Q: The target is the archaeal UPF0235 protein IH630_05350, possibly just one domain of it: MPRARDGYTQPTTGGCLIWIDASPGASKTETTGVNQWRKALQIKIAAQPKEGEANEELVRFISEALSIPRKGIEIVSGHRSSSKVIMVPMTEERVLRIFGE

The starting design is a 78-residue minibinder: SELLDEEINILERLIIMLLEMKMAIRKRMRERAERGEGDNEEITKREEAIIEIIDSLVEILFAILEAVREEKREEEQQ

A model of the two together, with the target as the first chain:
Amino acid sequence: MPRARDGYTQPTTGGCLIWIDASPGASKTETTGVNQWRKALQIKIAAQPKEGEANEELVRFISEALSIPRKGIEIVSGHRSSSKVIMVPMTEERVLRIFGE
Amino acid sequence: SELLDEEINILERLIIMLLEMKMAIRKRMRERAERGEGDNEEITKREEAIIEIIDSLVEILFAILEAVREEKREEEQQ
């Protein structure tokens, strides 16, 4: 049974899950804070809300920010939703060091 | 209320469990493909069906979670 989470990350076998609130249609892809109510990392996406474009840009941004290959990043939930969960192959501590909290 | 907090906690843990199950299935599919053991169409179809069911359940749980969060927000504003 997984533990309750207190932030936007959850350690899991092989890496870390990250809860993301994605806002497409921005001019630049960037983190804009943490949604404390939903416990999600807020990210503006420089792509239109077409599923393939926004998801590709999100993966590109995470790949760059965490310095990991794109193929190591999996969108596990929310392919067609602003509320997404991704899996990255690194520790919760490293994710928090890069995105904060 | 404490009941709403517990409901939110349970829903989030259920979602995490389902997502971990989905990832385990996808990992098995990738490892089978990487070993070149050939594609057993029947096994792959079963795995894809289970994933489709998981996706449907997760969607429902997120909807319930949003409703419970909204109830909690309304409670706190009164």

How does it sit on the target?

A: All structures here, and all verdicts on binding, are computed rather than measured. The binder's first helix lies across the target's strands and N-terminal loop. Its Ile16, Leu19 and Met23 rest on strand residues including Trp19, Val76 and Met87, while its Arg13 and Met17 meet the target's Met1 and Pro2. Binder Glu12 pairs with target Arg5 and Lys39, and binder Arg26 with target Glu74. The second helix meets the target loop carrying Trp37 and Arg38.

Q: The first variant changes the binder's glutamate 20 to phenylalanine. How does it fare against the starting design, our initial reference?

A: It is predicted to fare worse. Glu20, on the first helix, hydrogen-bonds to target Thr12. The ring lies against Thr12 and Leu17 but cannot make that bond, and may be too bulky or nonpolar for this loop edge.

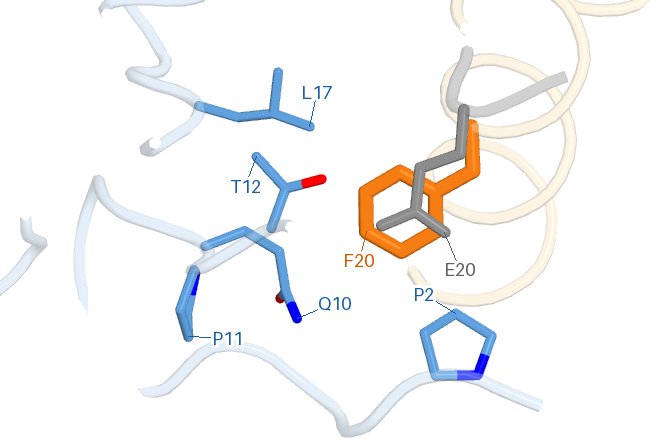
Glutamate 20 to phenylalanine near target Thr12 and Leu17, with the old side chain gray, the new one orange and target residues blue. These views use one predicted model apiece and draw its polar contacts as dashes; the discussion ignores those that don't recur across predictions.

Q: Take asparagine 9 to valine, glutamate 20 to serine, valine 58 to serine and lysine 72 to valine together. A stronger binder or a weaker one?

A: A far weaker one, as modelled. Ser20 loses the hydrogen bond to target Thr12, while Val9, Ser58 and Val72 keep much the same contacts. Binder Glu59 gains a salt bridge to target Arg80, but binder Arg13 leaves target Met1 and binder Met23 leaves target Leu17. No single edit can be blamed.

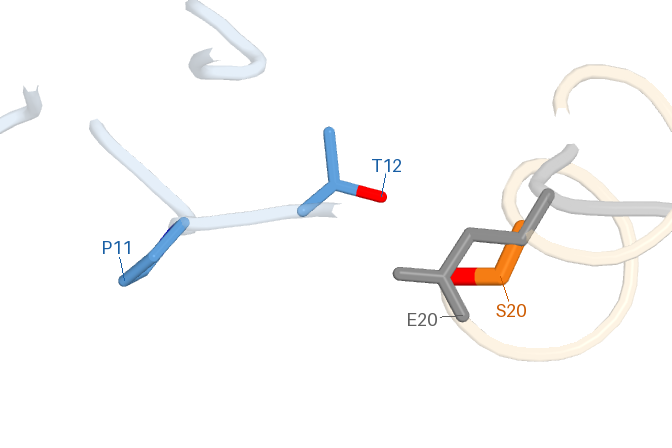
Glutamate 20 to serine, with target Pro11 and Thr12.

Q: Is binding up, down or flat after arginine 73 to methionine?

A: Flat, in the prediction. Both side chains reach from the second helix to lie on target Trp37, which suggests that this contact does not need the charge.

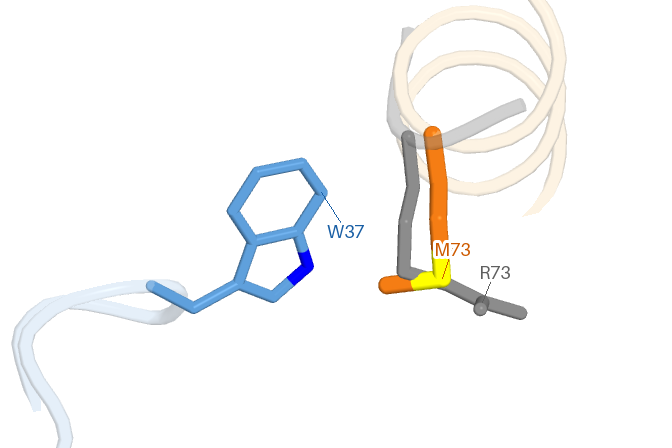
Arginine 73 to methionine, with target Trp37.

Q: How would glutamate 12 to aspartate change engagement with the target?

A: It is predicted to strengthen engagement, and this variant becomes the reference. Glu12 forms salt bridges with target Arg5 and Lys39. Aspartate, one carbon shorter, gives up Lys39 but keeps the bridge to Arg5 and also nestles against it. That closer fit may explain the gain.

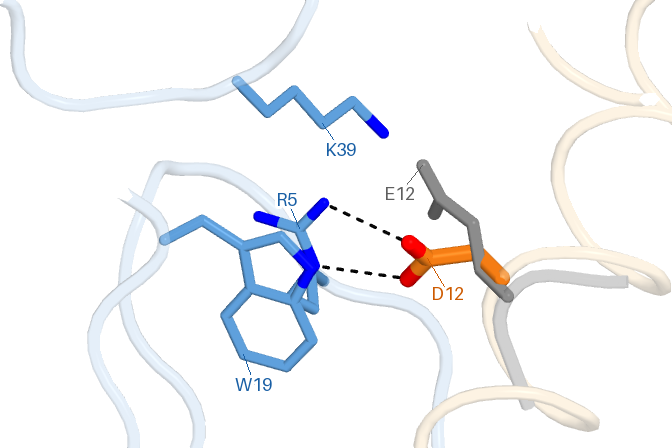
Glutamate 12 to aspartate, with target Arg5, Trp19 and Lys39.

Q: What is your best estimate for methionine 23 to arginine?

A: It weakens binding greatly, by this estimate. Met23 sits on a nonpolar patch formed by target Leu17, Val76 and Met87. Arginine abandons it and only grazes target Thr13 and Gly14, probably because the patch offers its charge no partner. Binder Asp12 and Ile16 also lose their snug fit against target Arg5.

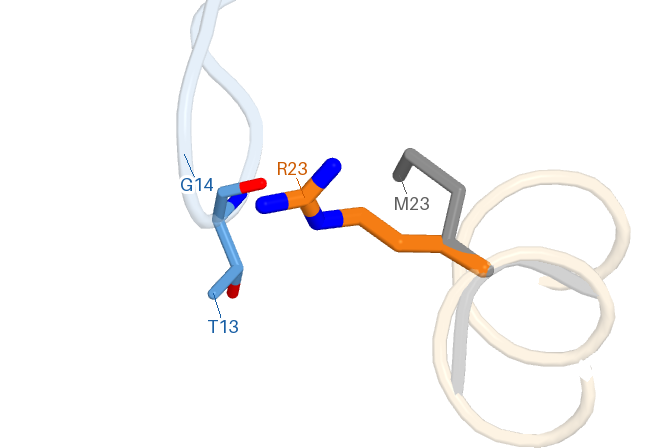
Methionine 23 to arginine near target Thr13 and Gly14, with the old binder laid onto the new pose.

Q: Does glutamate 20 to glutamine leave binding intact?

A: Yes, predicted binding is essentially untouched, and the reference stays. The hydrogen bond to target Thr12 gives way to light contact with Pro2, Pro11 and Thr12. Neither that bond nor the negative charge seems essential, so phenylalanine's cost more likely reflects its ring.

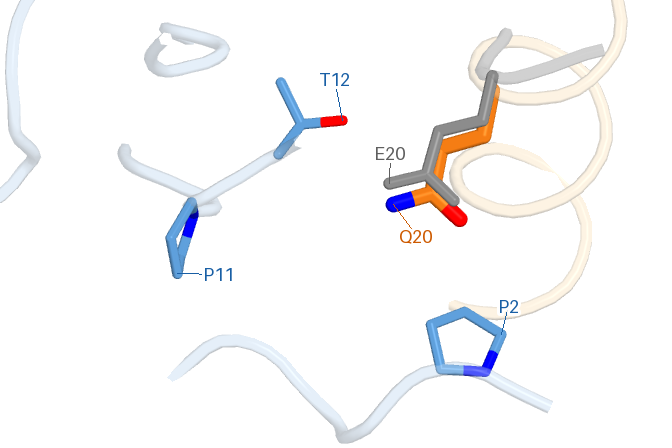
Glutamate 20 to glutamine, with target Pro2, Pro11 and Thr12.

Q: How does a variant with aspartate 12 to asparagine, isoleucine 16 to valine, glutamate 20 to leucine and glutamate 66 to glutamine fare?

A: Far worse, in the model. Asn12 holds target Arg5 by a hydrogen bond in place of a salt bridge, and the smaller Val16 no longer reaches Arg5. Leu20 rests on target Thr12 without bonding, and Gln66 loses the salt bridge to target Arg38. Removing acids opposite the target's arginines plausibly hurts, but the edits cannot be separated here.

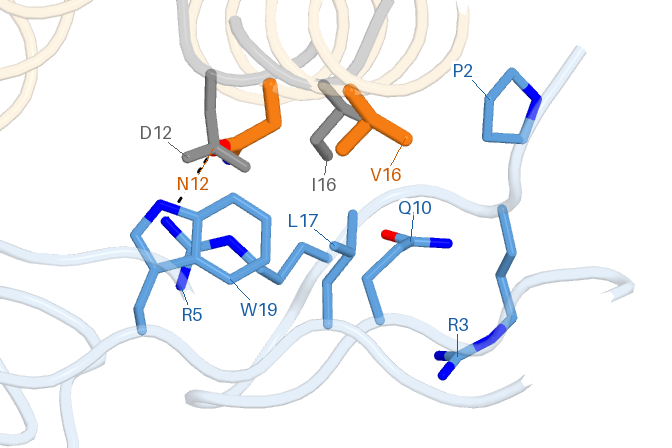
Isoleucine 16 to valine and aspartate 12 to asparagine, with target Pro2, Arg5, Gln10 and Trp19.

Q: Is the binder stronger or weaker with glutamate 20 to serine, arginine 26 to leucine, glutamate 66 to alanine and lysine 72 to arginine?

A: Neither; it is expected to bind about equivalently. The hydrogen bond to target Thr12 goes, as do the salt bridges to target Glu74 and Arg38, while Arg72 stays on target Trp37. Those polar links appear dispensable in this combination, perhaps because water competes for them.

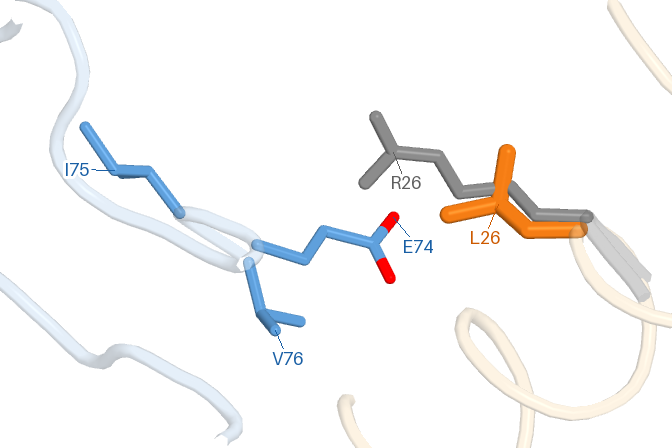
Arginine 26 to leucine, with target Glu74, Ile75 and Val76.

Q: Lysine 45 to arginine: up, down or flat?

A: Flat, as computed. This second-helix position keeps its charge and makes no lasting contact with the target in either form.

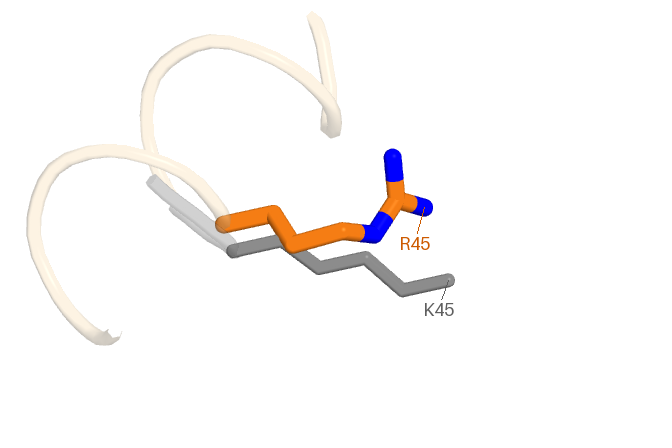
Lysine 45 to arginine, with no target residue close enough to be drawn.

Q: What does aspartate 12 to asparagine do to engagement on its own?

A: It weakens predicted engagement sharply. Asparagine is about the same size but neutral, and it only brushes target Arg5, with no salt bridge. Binder Ile16 also loses Arg5, and binder Arg69 loses target Trp37. With a side chain this short, the charge seems to be what holds Arg5 in place.

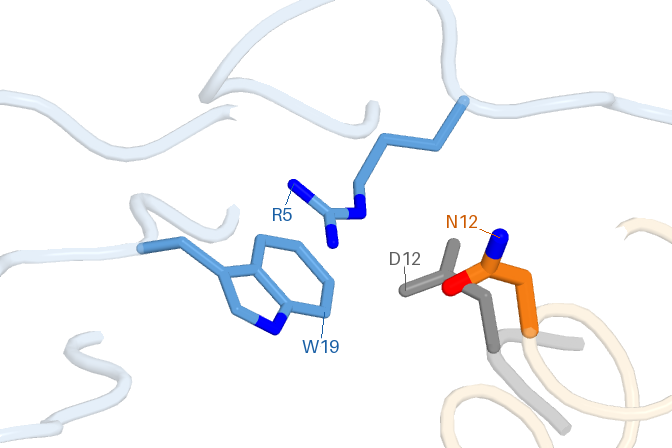
Aspartate 12 to asparagine, with target Arg5 and Trp19.

Q: Would you estimate that arginine 69 to lysine strengthens, weakens or preserves binding?

A: It weakens it greatly, by this estimate. Despite sitting near the like-charged target Arg5, binder Arg69 lies against target Trp37 and Arg38 and hydrogen-bonds to the backbone of Arg38. Lysine keeps only Trp37. Arginine's broad, flat tip with its hydrogen-bond donors apparently supplies something that charge alone cannot.

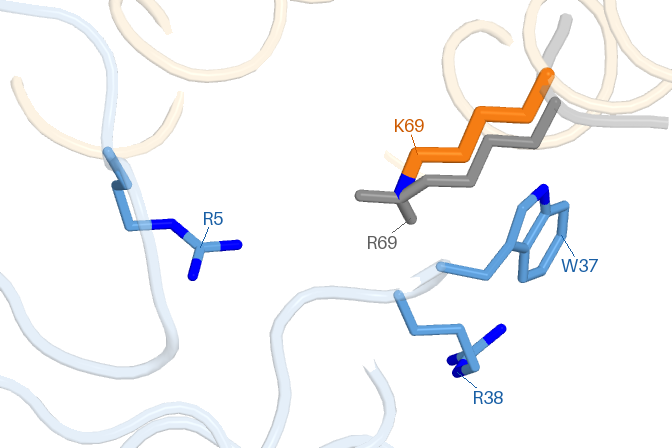
Arginine 69 to lysine, with target Arg5, Trp37 and Arg38.

Q: Does binding survive leucine 19 to isoleucine, glutamate 20 to lysine, arginine 26 to glutamine and glutamate 76 to asparagine?

A: No, it is predicted to be badly impaired. Ile19 keeps target Val76, Ser77 and Val85 and adds Leu17. However, Lys20 loses the bond to target Thr12, Gln26 loses the bridge to target Glu74, and Asn76 draws back from target Trp37. Similar losses at 20 and 26 were tolerated earlier, so the contacts do not fully explain this drop.

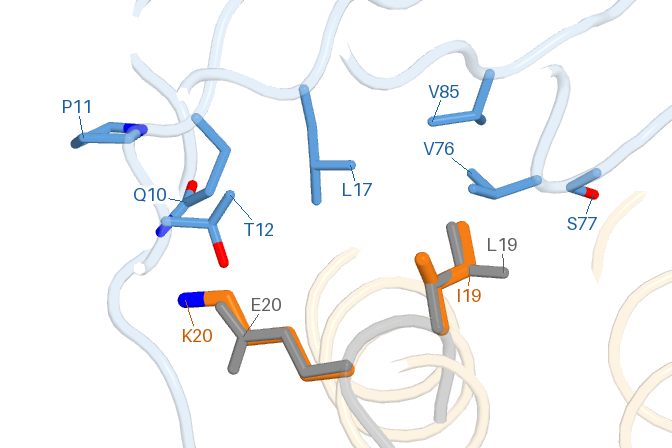
Leucine 19 to isoleucine and glutamate 20 to lysine, with target Pro11, Thr12, Leu17 and Val76.

Q: How does the binder fare with glutamate 20 to glutamine, methionine 23 to valine, arginine 26 to asparagine and lysine 27 to methionine?

A: It is predicted to fare better, and all these edits join Asp12 in the new reference. Gln20 hydrogen-bonds to the backbone of target Pro11. Val23 keeps only Met87 of the target's nonpolar patch, and Asn26 trades the salt bridge with target Glu74 for a hydrogen bond. Met27 rests on target Thr13, where lysine had no lasting contact. Gln20 alone made little difference, so the gain probably involves the other edits or their combination.

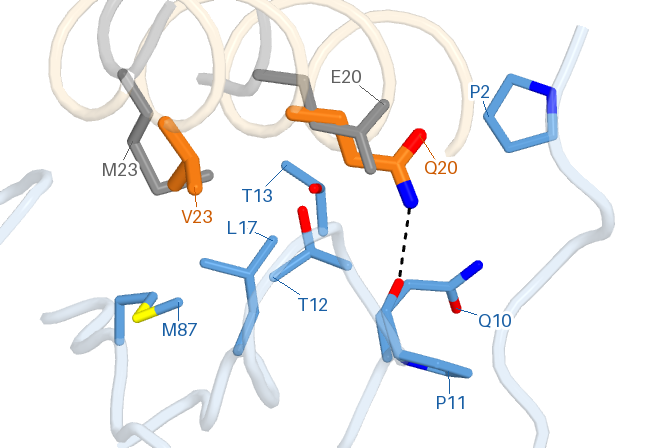
Methionine 23 to valine and glutamate 20 to glutamine, with target Pro11, Thr12, Leu17 and Met87.

Q: Stronger or weaker with aspartate 12 to arginine, asparagine 26 to threonine, glutamate 66 to lysine and arginine 73 to glutamate?

A: Neither; modelled binding is about equivalent, and the reference stays. The salt bridges to target Arg5 and Arg38 and the hydrogen bond to target Glu74 vanish, while Glu73 stays on target Trp37. The long Arg12 reaches target Trp19 and Lys39, despite the latter's like charge, and bonds to the backbone of Gly7. Binder Ile15 and Phe62 also gain target Trp19. These new contacts may compensate, so an acid at 12 is not the only workable arrangement.

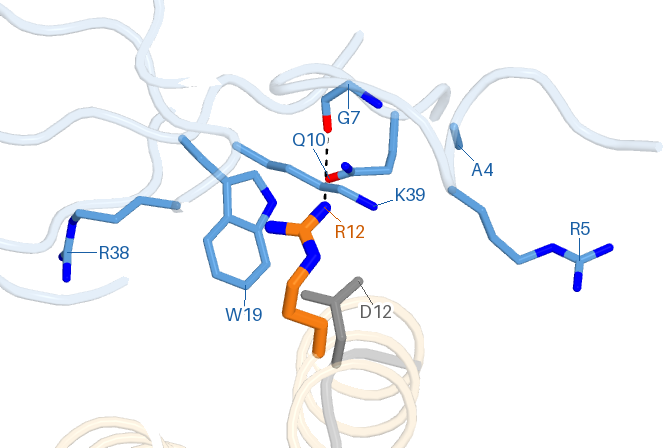
Aspartate 12 to arginine, with target Arg5, Gly7, Trp19 and Lys39.

Q: Up, down or flat for methionine 27 to proline?

A: Down, in the prediction. The contact with target Thr13 disappears, as does the bond from binder Arg69 to the backbone of target Arg38. Proline also lacks the backbone hydrogen that a helix uses, so distortion may matter as much as the missing side chain.

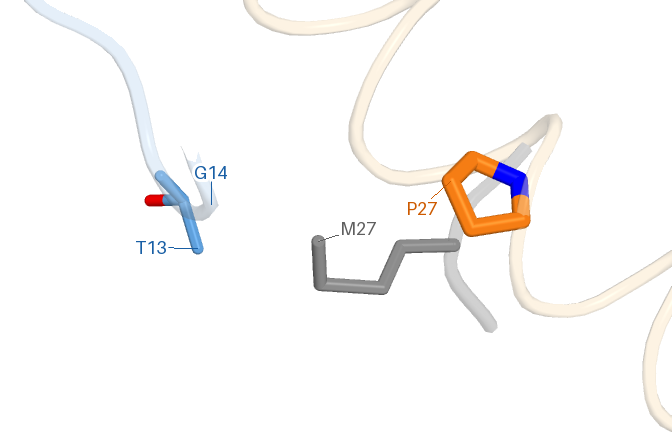
Methionine 27 to proline, with target Thr13 and Gly14.

Q: How does engagement change with valine 23 to isoleucine, alanine 24 to proline, valine 58 to leucine and arginine 69 to lysine?

A: Predicted engagement weakens greatly. Ile23 still meets target Met87, but Pro24 and Leu58 lose their predecessors' faint contacts, and Lys69 only skims target Trp37 and Arg38. Binder Gln20 and Met27 lose their holds on target Pro11 and Thr13. Lys69 was costly alone and is a likely contributor, and a proline within the first helix may add to the damage.

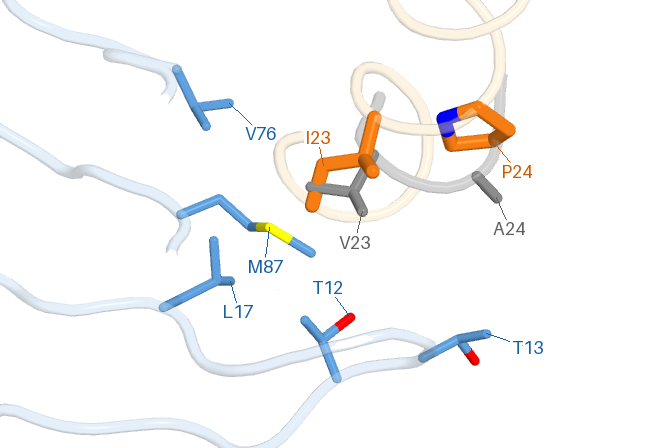
Valine 23 to isoleucine and alanine 24 to proline, with target Thr13, Leu17 and Met87.

Q: What is your estimate for glutamine 20 to asparagine?

A: It preserves binding, by this estimate, and the reference stays. The shorter amide hydrogen-bonds to target Thr12 instead of the backbone of Pro11, so this loop seems to accept either arrangement.

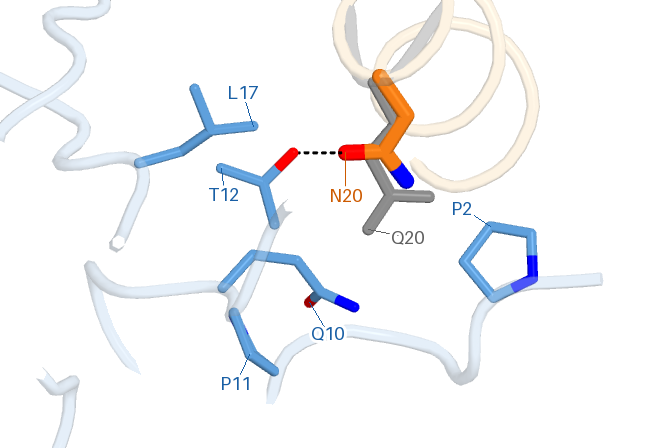
Glutamine 20 to asparagine, with target Pro11 and Thr12.

Q: Which design is best overall?

A: The one carrying Asp12, Gln20, Val23, Asn26 and Met27. It is predicted to bind far better than the start, and its interface is modelled with confidence. Its sequence is: SELLDEEINILDRLIIMLLQMKVAINMRMRERAERGEGDNEEITKREEAIIEIIDSLVEILFAILEAVREEKREEEQQ

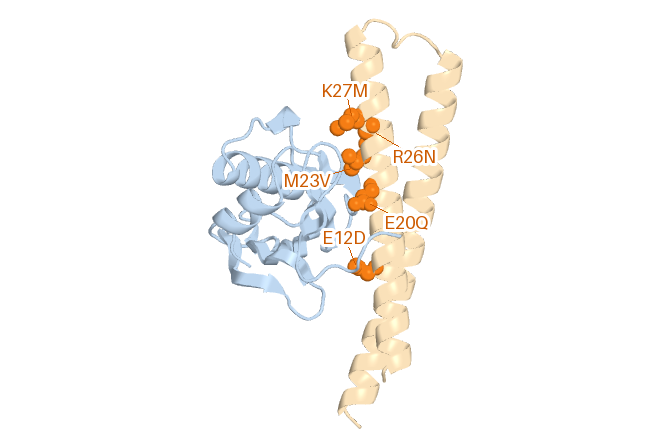
The whole final complex, with the target pale blue, the binder pale orange and side chains that differ from the start as orange spheres.

Q: What does this target want from a binder?

A: The predictions favor aspartate at binder position 12, facing target Arg5, and arginine at 69, against the target's Trp37 and Arg38. They favor a nonpolar side chain at 23, by target Met87. The best design also keeps Ile16 and Leu19 on the target's strands and Arg13 and Met17 on its N-terminus, though none of these was tested alone.

Position 20 suits a polar residue such as glutamate, glutamine or asparagine. Asparagine at 26 and methionine at 27 are favored as part of a group. Positions 45 and 73 look permissive, as does 66 in some combinations.

The predictions argue against asparagine at 12, lysine at 69, arginine at 23, phenylalanine at 20 and proline in this stretch of the first helix. Even a swap that keeps size or charge can be costly where a side chain's exact chemistry appears to hold the target.